# Fitting a minibinder to a KaiB domain

The surface we wanted to cover was an exposed strand edge, flanked by a helix on one side and a partly hydrophobic loop on the other. It belonged to a KaiB domain-containing protein from Bacteroidota.

The target: MSSSPQYRLVLFVSGASPNSVRALNNLKQICEMHLKGNYKLEVVDVYQQPELAKQEQIIALPTLIKKSPTPTRHLIGDMSDRVKVLRGLGINPSDIAI

The starting binder, 86 residues long: SLTFEEYFEKLTKALEGLPLIILEFPNPEFFKNFSDKEIEEIAKEMAQKIIDQIPDEVSEDKKEEIYELAVNAYFLYGIWLKKKEQ

Here is the predicted structure of the unmutated complex.
Amino acid sequence: MSSSPQYRLVLFVSGASPNSVRALNNLKQICEMHLKGNYKLEVVDVYQQPELAKQEQIIALPTLIKKSPTPTRHLIGDMSDRVKVLRGLGINPSDIAI
Amino acid sequence: SLTFEEYFEKLTKALEGLPLIILEFPNPEFFKNFSDKEIEEIAKEMAQKIIDQIPDEVSEDKKEEIYELAVNAYFLYGIWLKKKEQ
Repeated sequence: MSSSPQYRLVLFVSGASPNSVRALNNLKQICEMHLKGNYKLEVVDVYQQPELAKQEQIIALPTLIKKSPTPTRHLIGDMSDRVKVLRGLGINPSDIAI
Repeated sequence: SLTFEEYFEKLTKALEGLPLIILEFPNPEFFKNFSDKEIEEIAKEMAQKIIDQIPDEVSEDKKEEIYELAVNAYFLYGIWLKKKEQ
């Protein structure tokens, strides 16, 4: 079992929009299925914390930043394609989880 | 000319509304041993990886816009990281 999370993730959203809610739900399911005990997900509402979005240069929403492990990746757009989200996170989509 | 930040903002705006697009940012160690010409070629490779994710029904004009923005953003990113390491 991992003793500390390897994956550091930040999801930028625009309030409770349908796309934001769907992205968050999809990400929670993916993380629990493939990264259980090995991730930390922060959710940032751009309207509540616009300085964080400006600091990270977030324009398109939703946007997921994988800050770790390296390399850093930005996943921009609709999170409903779970295979592509897994690819962006660097996770093998098979049952052989990393 | 525009800065990395300006190109990156234009790039991400151009990607808005498309299916999920993955942008990769190599760590600083990746660029430190490359010449400026090699960084330009790497930027083209990175931009092509973005284009490969774009659906075929997206116009060639839009793909070309995204490609040019991505090449410029990644080139400036690589140049900035190379100089930071020196």

Every structure and every shift in binding here was computed, not measured.

At the start, the binder's short strand paired with target His74 and Ile76, while its first helix lay along the target loop around Ile59. Each variant changed only binder residues and was compared with the working design, the best one so far.

## Thr12 to Ile, Ile21 to Arg

Thr12, in the first helix, rested on target Ile76, and Ile21, in the strand, paired with that residue's backbone. Against the starting design, predicted binding was far weaker. No reliable pose emerged, so the cause stayed uncertain, though losing a strand-favoring isoleucine may have loosened the pairing.

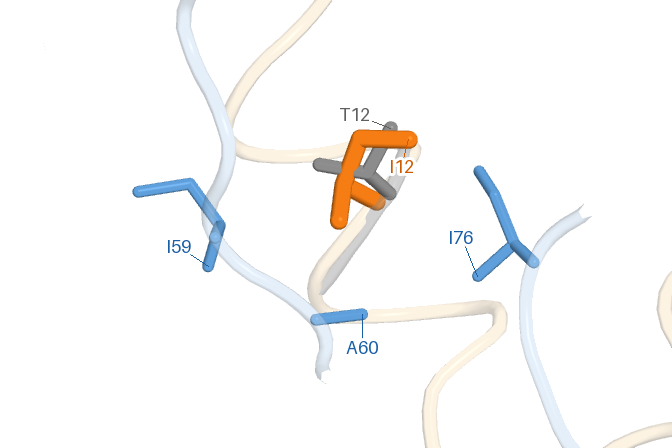
Thr12 to Ile, overlaid on the earlier pose near target Ile59, Ala60 and Ile76, with the old side chain gray, the new one orange and target residues blue. These views use one predicted model apiece and draw its polar contacts as dashes; some don't hold up in repeat predictions, and the text doesn't count them.

## Leu23 to Tyr, Glu24 to Phe

Leu23 paired with target His74 and touched Ile76; Glu24, just past the strand, met target Pro71 and formed a salt bridge with Arg73. Once both changes were made, the predicted interaction was severely undermined. The binder could not be placed with confidence. Added bulk and the lost charge were both plausible causes.

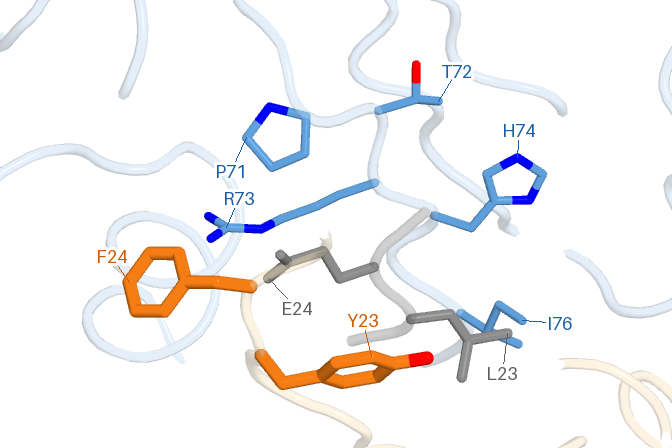
Leu23 to Tyr and Glu24 to Phe, overlaid on the earlier pose near target Pro71, Arg73 and His74.

## Glu9 to Ile, Phe25 to Met

Glu9, in the first helix, lay against target Ile59. Phe25, in a loop, touched target His74 and shared a backbone hydrogen bond with Thr72. These changes greatly boosted predicted affinity, and this became the working design.

Ile9 made no lasting contact, while Met25 settled against target Gln57 and His74. The pose shifted, bringing binder Phe4 onto target Ile59, and binder Phe8 onto target Ile58 and Ala60. Flexible methionine may have allowed that reseating, but neither change was tested alone.

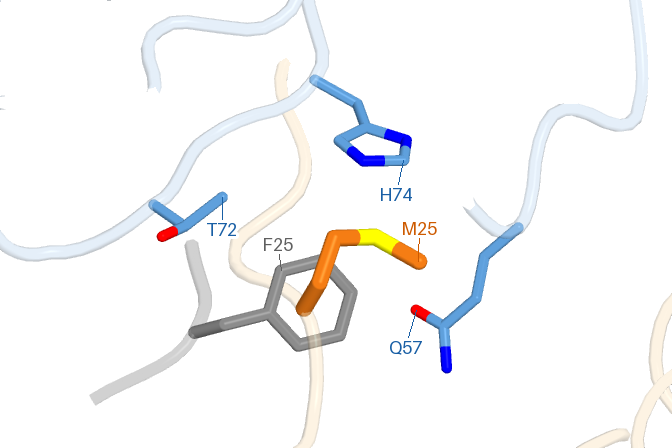
Phe25 to Met, with target Gln57, Thr72 and His74.

## Thr12 to Glu, Leu20 to Glu

Thr12 now touched target Ala60 and hydrogen-bonded to the backbone of Leu61. Leu20, just before the strand, sat among target Leu75, Gly77, Met79, Lys84 and Val85. Computed binding after these changes was much weaker, with no dependable pose. Burying a charge in that largely nonpolar patch would probably have been costly.

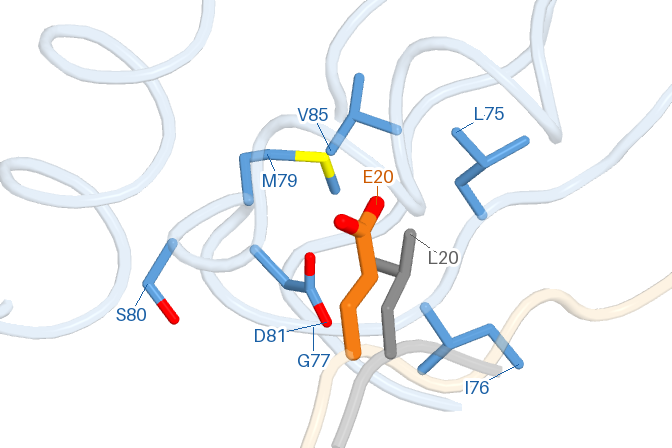
Leu20 to Glu, overlaid on the earlier pose near target Leu75, Met79 and Val85.

## Phe8 to Asp, Leu20 to Lys

Phe8, in the first helix, covered the target loop from Ile58 to Leu61, and Leu20 occupied its nonpolar patch. We introduced two charges, and what we got was a steep decline in predicted binding. The pose was unresolved; both sites may have lost hydrophobic packing.

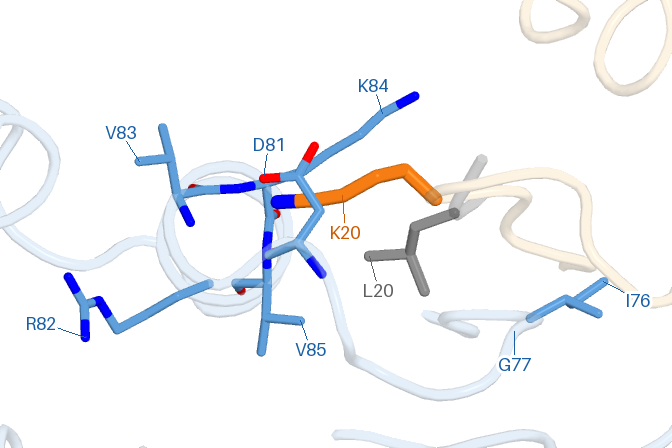
Leu20 to Lys, overlaid on the earlier pose near target Gly77, Lys84 and Val85.

## Phe8 to Trp, Gln53 to Tyr

Phe8 lay on that same loop, while Gln53, in the third helix, grazed target Lys84. In brief, the pair seemed to hurt modelled binding badly. With no convincing pose to inspect, crowding by the larger rings was only a guess.

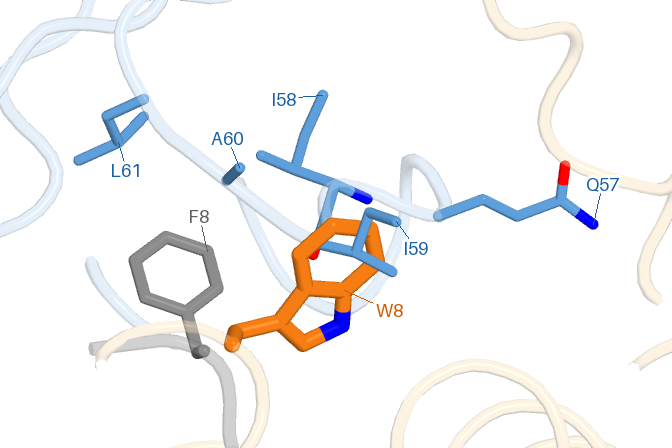
Phe8 to Trp, overlaid on the earlier pose near target Gln57 through Leu61.

## Ile22 to Trp, Ala73 to Met

Ile22 reached from the strand to target Leu75, Lys84 and Gly88; Ala73, in the fourth helix, met target Ile59. Versus the working design, predicted binding was far weaker. No trustworthy pose appeared, perhaps because one or both replacements outgrew a snug site.

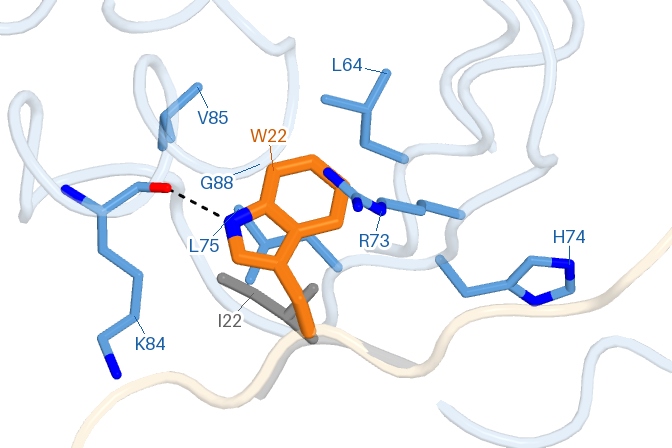
Ile22 to Trp, with target Leu75, Lys84 and Gly88.

## Phe31 to Ser, Gln53 to Arg

Phe31, in the second helix, brushed target Gln57, as Gln53 did target Lys84. Once they were replaced, the modelled interaction was weakened. Neither new residue held a contact, and binder Tyr77 lost its hydrogen bond to the backbone of target Gln55. Possibly Phe31 had supported the binder's fold, or arginine was repelled by the target lysine.

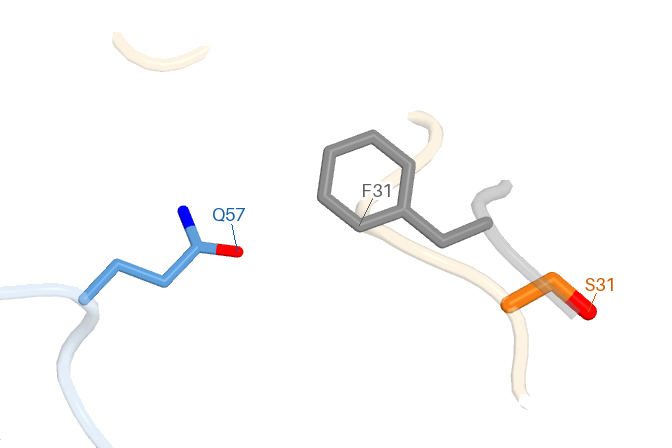
Phe31 to Ser, with target Gln57.

## Phe8 to Met, Leu20 to Tyr

Phe8 covered the loop around target Ile59, and Leu20 the patch around target Leu75. These changes sharply compromised predicted affinity.

Met8 touched target Ala53, Ile58 and Ile59. Tyr20 met target Gly77, Asp81 and Val85, giving up Leu75, Met79 and the hydrogen bond to Lys84. The ring may have fitted poorly, although binder Glu16 and Tyr77 also lost hydrogen bonds.

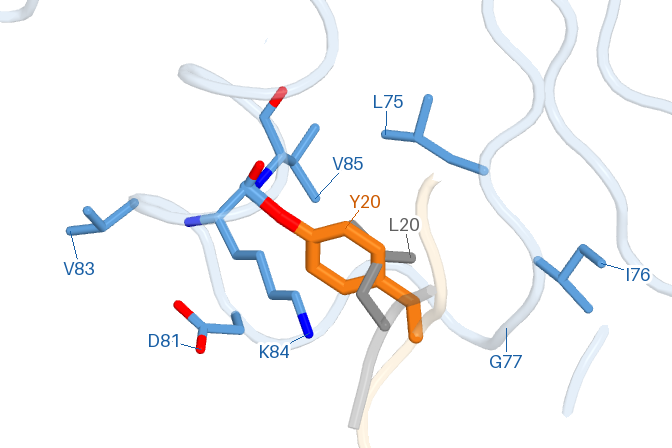
Leu20 to Tyr, with target Leu75, Gly77, Asp81 and Val85.

## Phe8 to Tyr, Ile22 to Gly

Phe8 lay along target Ile58 to Leu61, and Ile22 against target Leu75, Lys84 and Gly88. Binding after the changes was predicted to be much weaker, and the pose was uncertain. Glycine offers no side chain and loosens strands, making it a reasonable suspect, though tyrosine could have contributed.

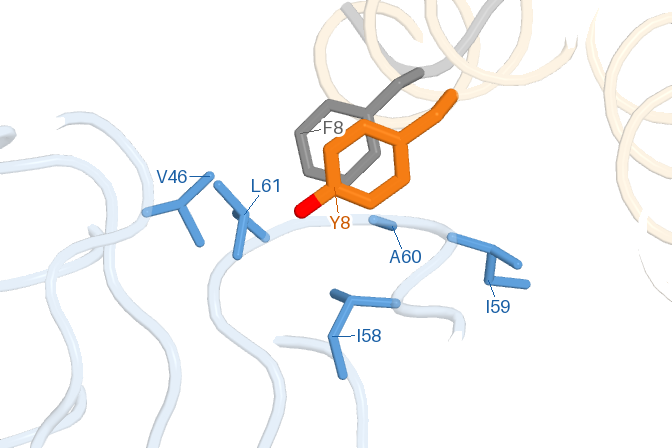
Phe8 to Tyr, with target Val46 and Ile58 through Leu61.

## Leu20 to Ile, Leu23 to Ala

Leu20 filled its patch, and Leu23 paired with target His74. Introducing these changes gave us a large decline in computed binding.

Yet Ile20 kept all its partners except target Gly77, and Ala23 kept the pairing and touched target Ile76. Nearby, binder Ile22 lost target Lys84, and binder Glu24 lost target Pro71. The strand may have sat less well, but the contacts hardly explained so large a drop.

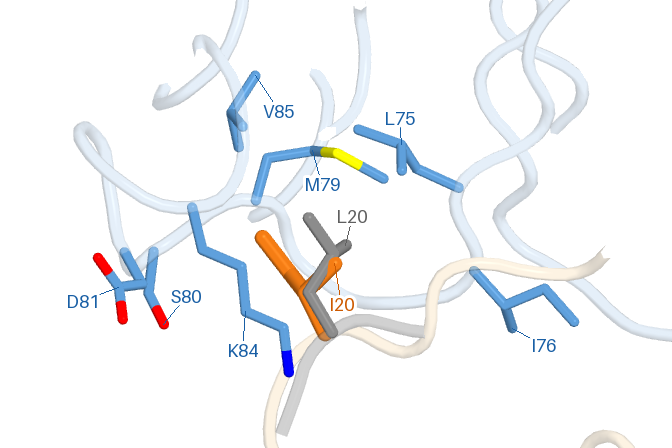
Leu20 to Ile, with target Leu75, Met79, Lys84 and Val85.

## Met25 to Leu, Trp80 to Lys

Met25 touched target Gln57 and His74, and Trp80, in the fourth helix, leaned on target Lys54. At a glance, the pair seemed neutral for predicted binding, and it was not kept.

Leu25 retained both partners. Lys80 put a like charge near target Lys54, while binder Glu24 regained its salt bridge with target Arg73, so the effects may have cancelled.

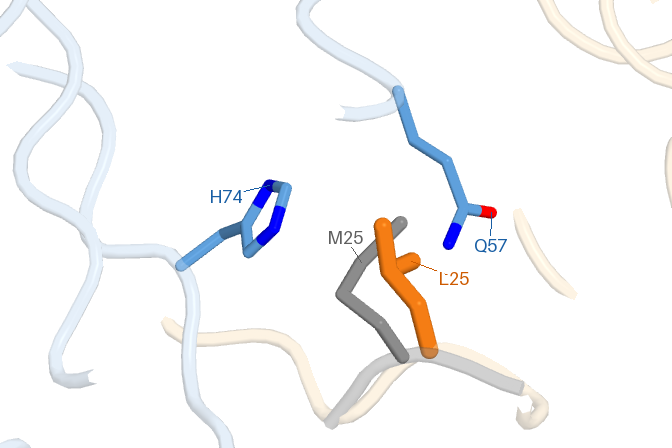
Met25 to Leu, with target Gln57 and His74.

## Thr12 to Ser, Tyr74 to Gly

Thr12 contacted target Ala60 and Leu61, and Tyr74, in the fourth helix, rested on target Ile59. Beside the working design, this variant was computed to bind far more weakly.

Ser12 kept the hydrogen bond to target Leu61 but lost the packing against it, and Gly74 held no contact. Reduced packing, or a helix destabilized by glycine, could have been responsible.

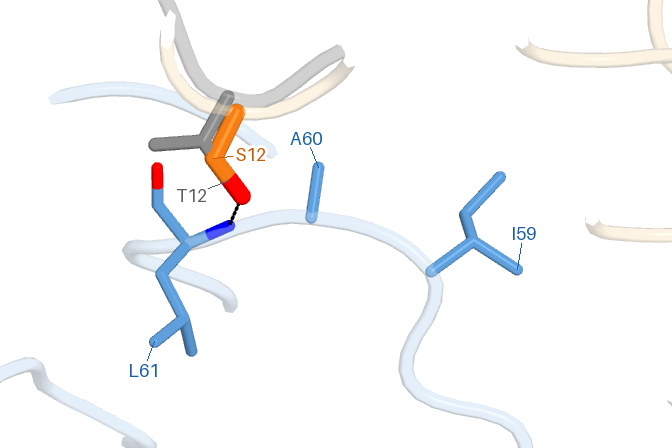
Thr12 to Ser, with target Ile59, Ala60 and Leu61.

## Phe8 to Arg, Tyr77 to Asn

Phe8 covered target Ile58 to Leu61, while Tyr77, in the fourth helix, hydrogen-bonded to the backbones of target Lys54, Gln55 and Gln57. Once both changes were made, the predicted interaction was strengthened, and this became the working design.

Arg8 lay against target Val46, Ile59 and Leu61, and Asn77 kept only the bond to target Lys54. Salt bridges formed from binder Glu5 to target Lys54 and from binder Glu24 to target Arg73. Arginine's long stem may have supplied packing while its charge stayed exposed, but the credit belonged to the pair.

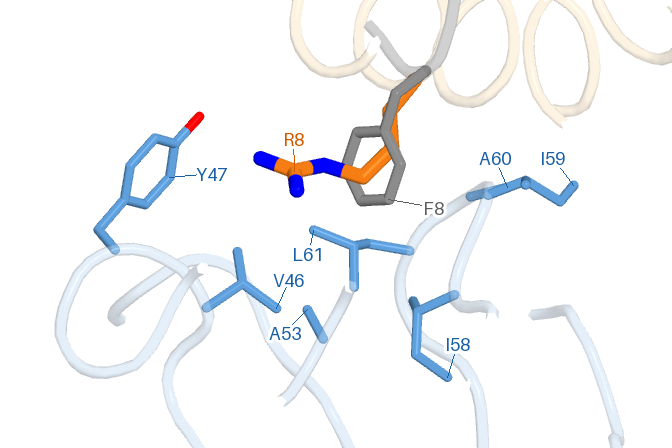
Phe8 to Arg, with target Val46, Ile59 and Leu61.

## Leu20 to Val, Leu23 to Met

Leu20 still occupied the patch around target Leu75, and Leu23 still paired with target His74. These changes left predicted affinity about where it was, and were not carried forward.

Val20 packed only against target Leu75, but both positions kept their backbone hydrogen bonds. That tolerance hinted that alanine at 23, more than isoleucine at 20, had caused the earlier drop, although the working design had since changed.

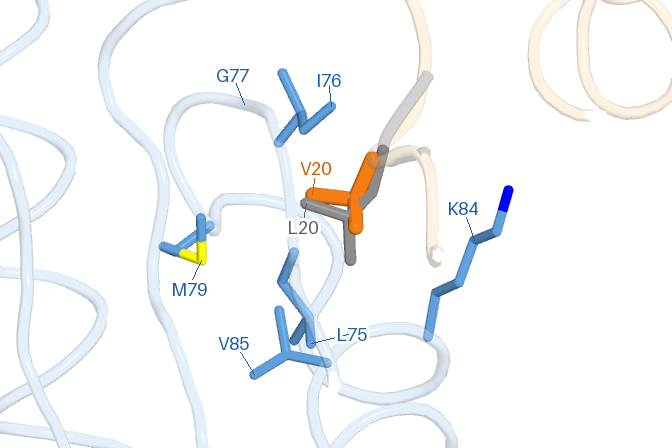
Leu20 to Val, with target Leu75, Met79, Lys84 and Val85.

## Tyr74 to Arg, Trp80 to Tyr

Tyr74 touched target Ile59, and Trp80 now spanned target Glu51, Lys54 and Gln55. Modelled binding afterward was about the same, so the working design stood.

Arg74 hydrogen-bonded to target Gln57 and Tyr80 to target Glu51, while binder Met25 and Met46 gained contact with target Ile59. These gains probably offset the lost packing.

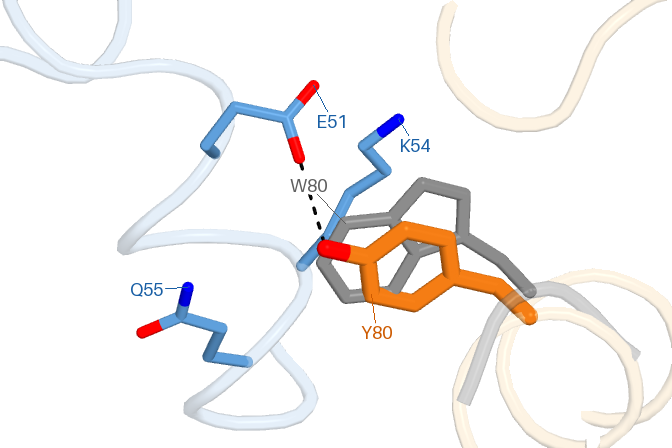
Trp80 to Tyr, with target Glu51, Lys54 and Gln55.

## Arg8 to Lys, Ala73 to Gly

Arg8 met target Val46, Ile59 and Leu61, and Ala73 also touched that isoleucine. We introduced both changes and got no real shift in predicted binding; neither was kept.

Lys8 retained only target Ile59, which Gly73 scarcely reached, and binder Glu5 lost its salt bridge. Apparently those lost contacts were dispensable here.

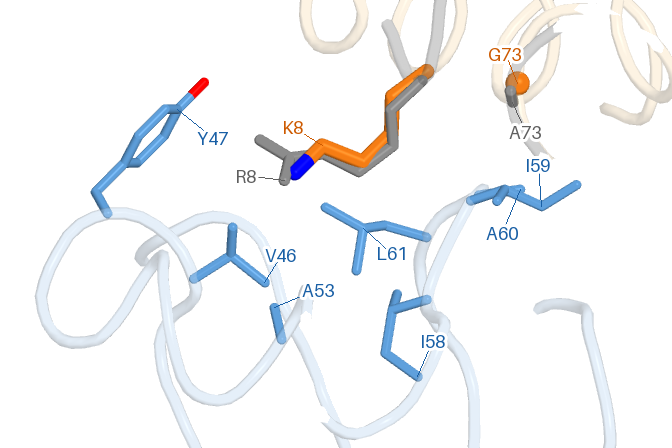
Arg8 to Lys and Ala73 to Gly, with target Val46, Ile59 and Leu61.

## Ile9 to Glu, Phe31 to Tyr

Ile9 only skimmed target Tyr47, as Phe31 did target Gln57. In short, the pair seemed neutral for computed binding, and the working design remained.

Glu9 had no stable partner, while Tyr31 hydrogen-bonded to target Gln57. Restoring glutamate without evident cost suggested that Met25 had mattered more in the earlier gain, unless Tyr31 masked a loss.

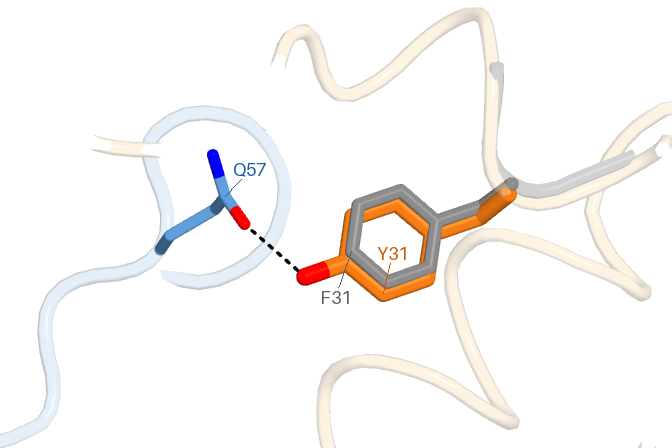
Phe31 to Tyr, with target Gln57.

## Ile21 to Asn, Pro28 to Ala

Ile21 paired with target Ile76, and Pro28, in the second helix, lightly touched target Gln55 and Gln57. Against the working design, predicted binding was weaker.

Ala28 held no contact, and the strand slipped by one residue: binder Ile22 now paired with target Ile76, and binder Glu24 with target His74. Asn21 replaced binder Leu20 against target Leu75 and Met79, probably a poor setting for a polar amide.

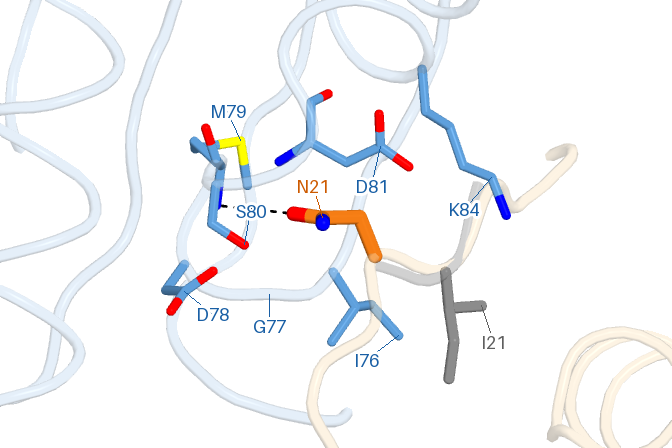
Ile21 to Asn, with the old binder overlaid on the new pose near target Ile76, Met79 and Lys84.

## The design we carried forward

The best design overall combined Glu9 to Ile and Phe25 to Met with Phe8 to Arg and Tyr77 to Asn. It was predicted to bind far better than the start.

Its sequence: SLTFEEYRIKLTKALEGLPLIILEMPNPEFFKNFSDKEIEEIAKEMAQKIIDQIPDEVSEDKKEEIYELAVNAYFLNGIWLKKKEQ

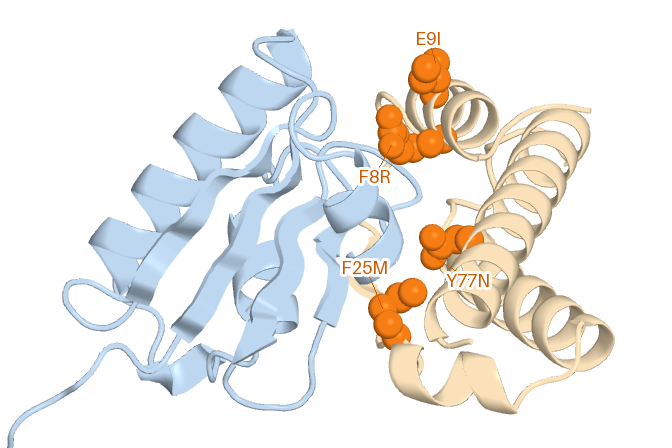
The whole final complex, with the target pale blue, the binder pale orange and side chains that differ from the start as orange spheres.

So what did this target want? The predictions favored a strand held in register, with binder positions 21 and 23 paired to target Ile76 and His74. They favored aliphatic side chains there: leucine or valine at 20, isoleucine at 21 and 22, and leucine or methionine at 23. Just beyond, they favored glutamate at 24 facing target Arg73, and methionine or leucine at 25 against target His74.

Around target Ile59 and Lys54, they allowed more variety. The better designs had arginine or lysine at binder position 8, threonine at 12, tyrosine or arginine at 74, asparagine at 77, and an aromatic ring at 80, though lysine there was also tolerated.

Because changes came in pairs, the warnings were tentative. The predictions argued against charge or a ring at binder position 20, polar residues at 21, very large or very small side chains at 22 and 23, and glycine at 74.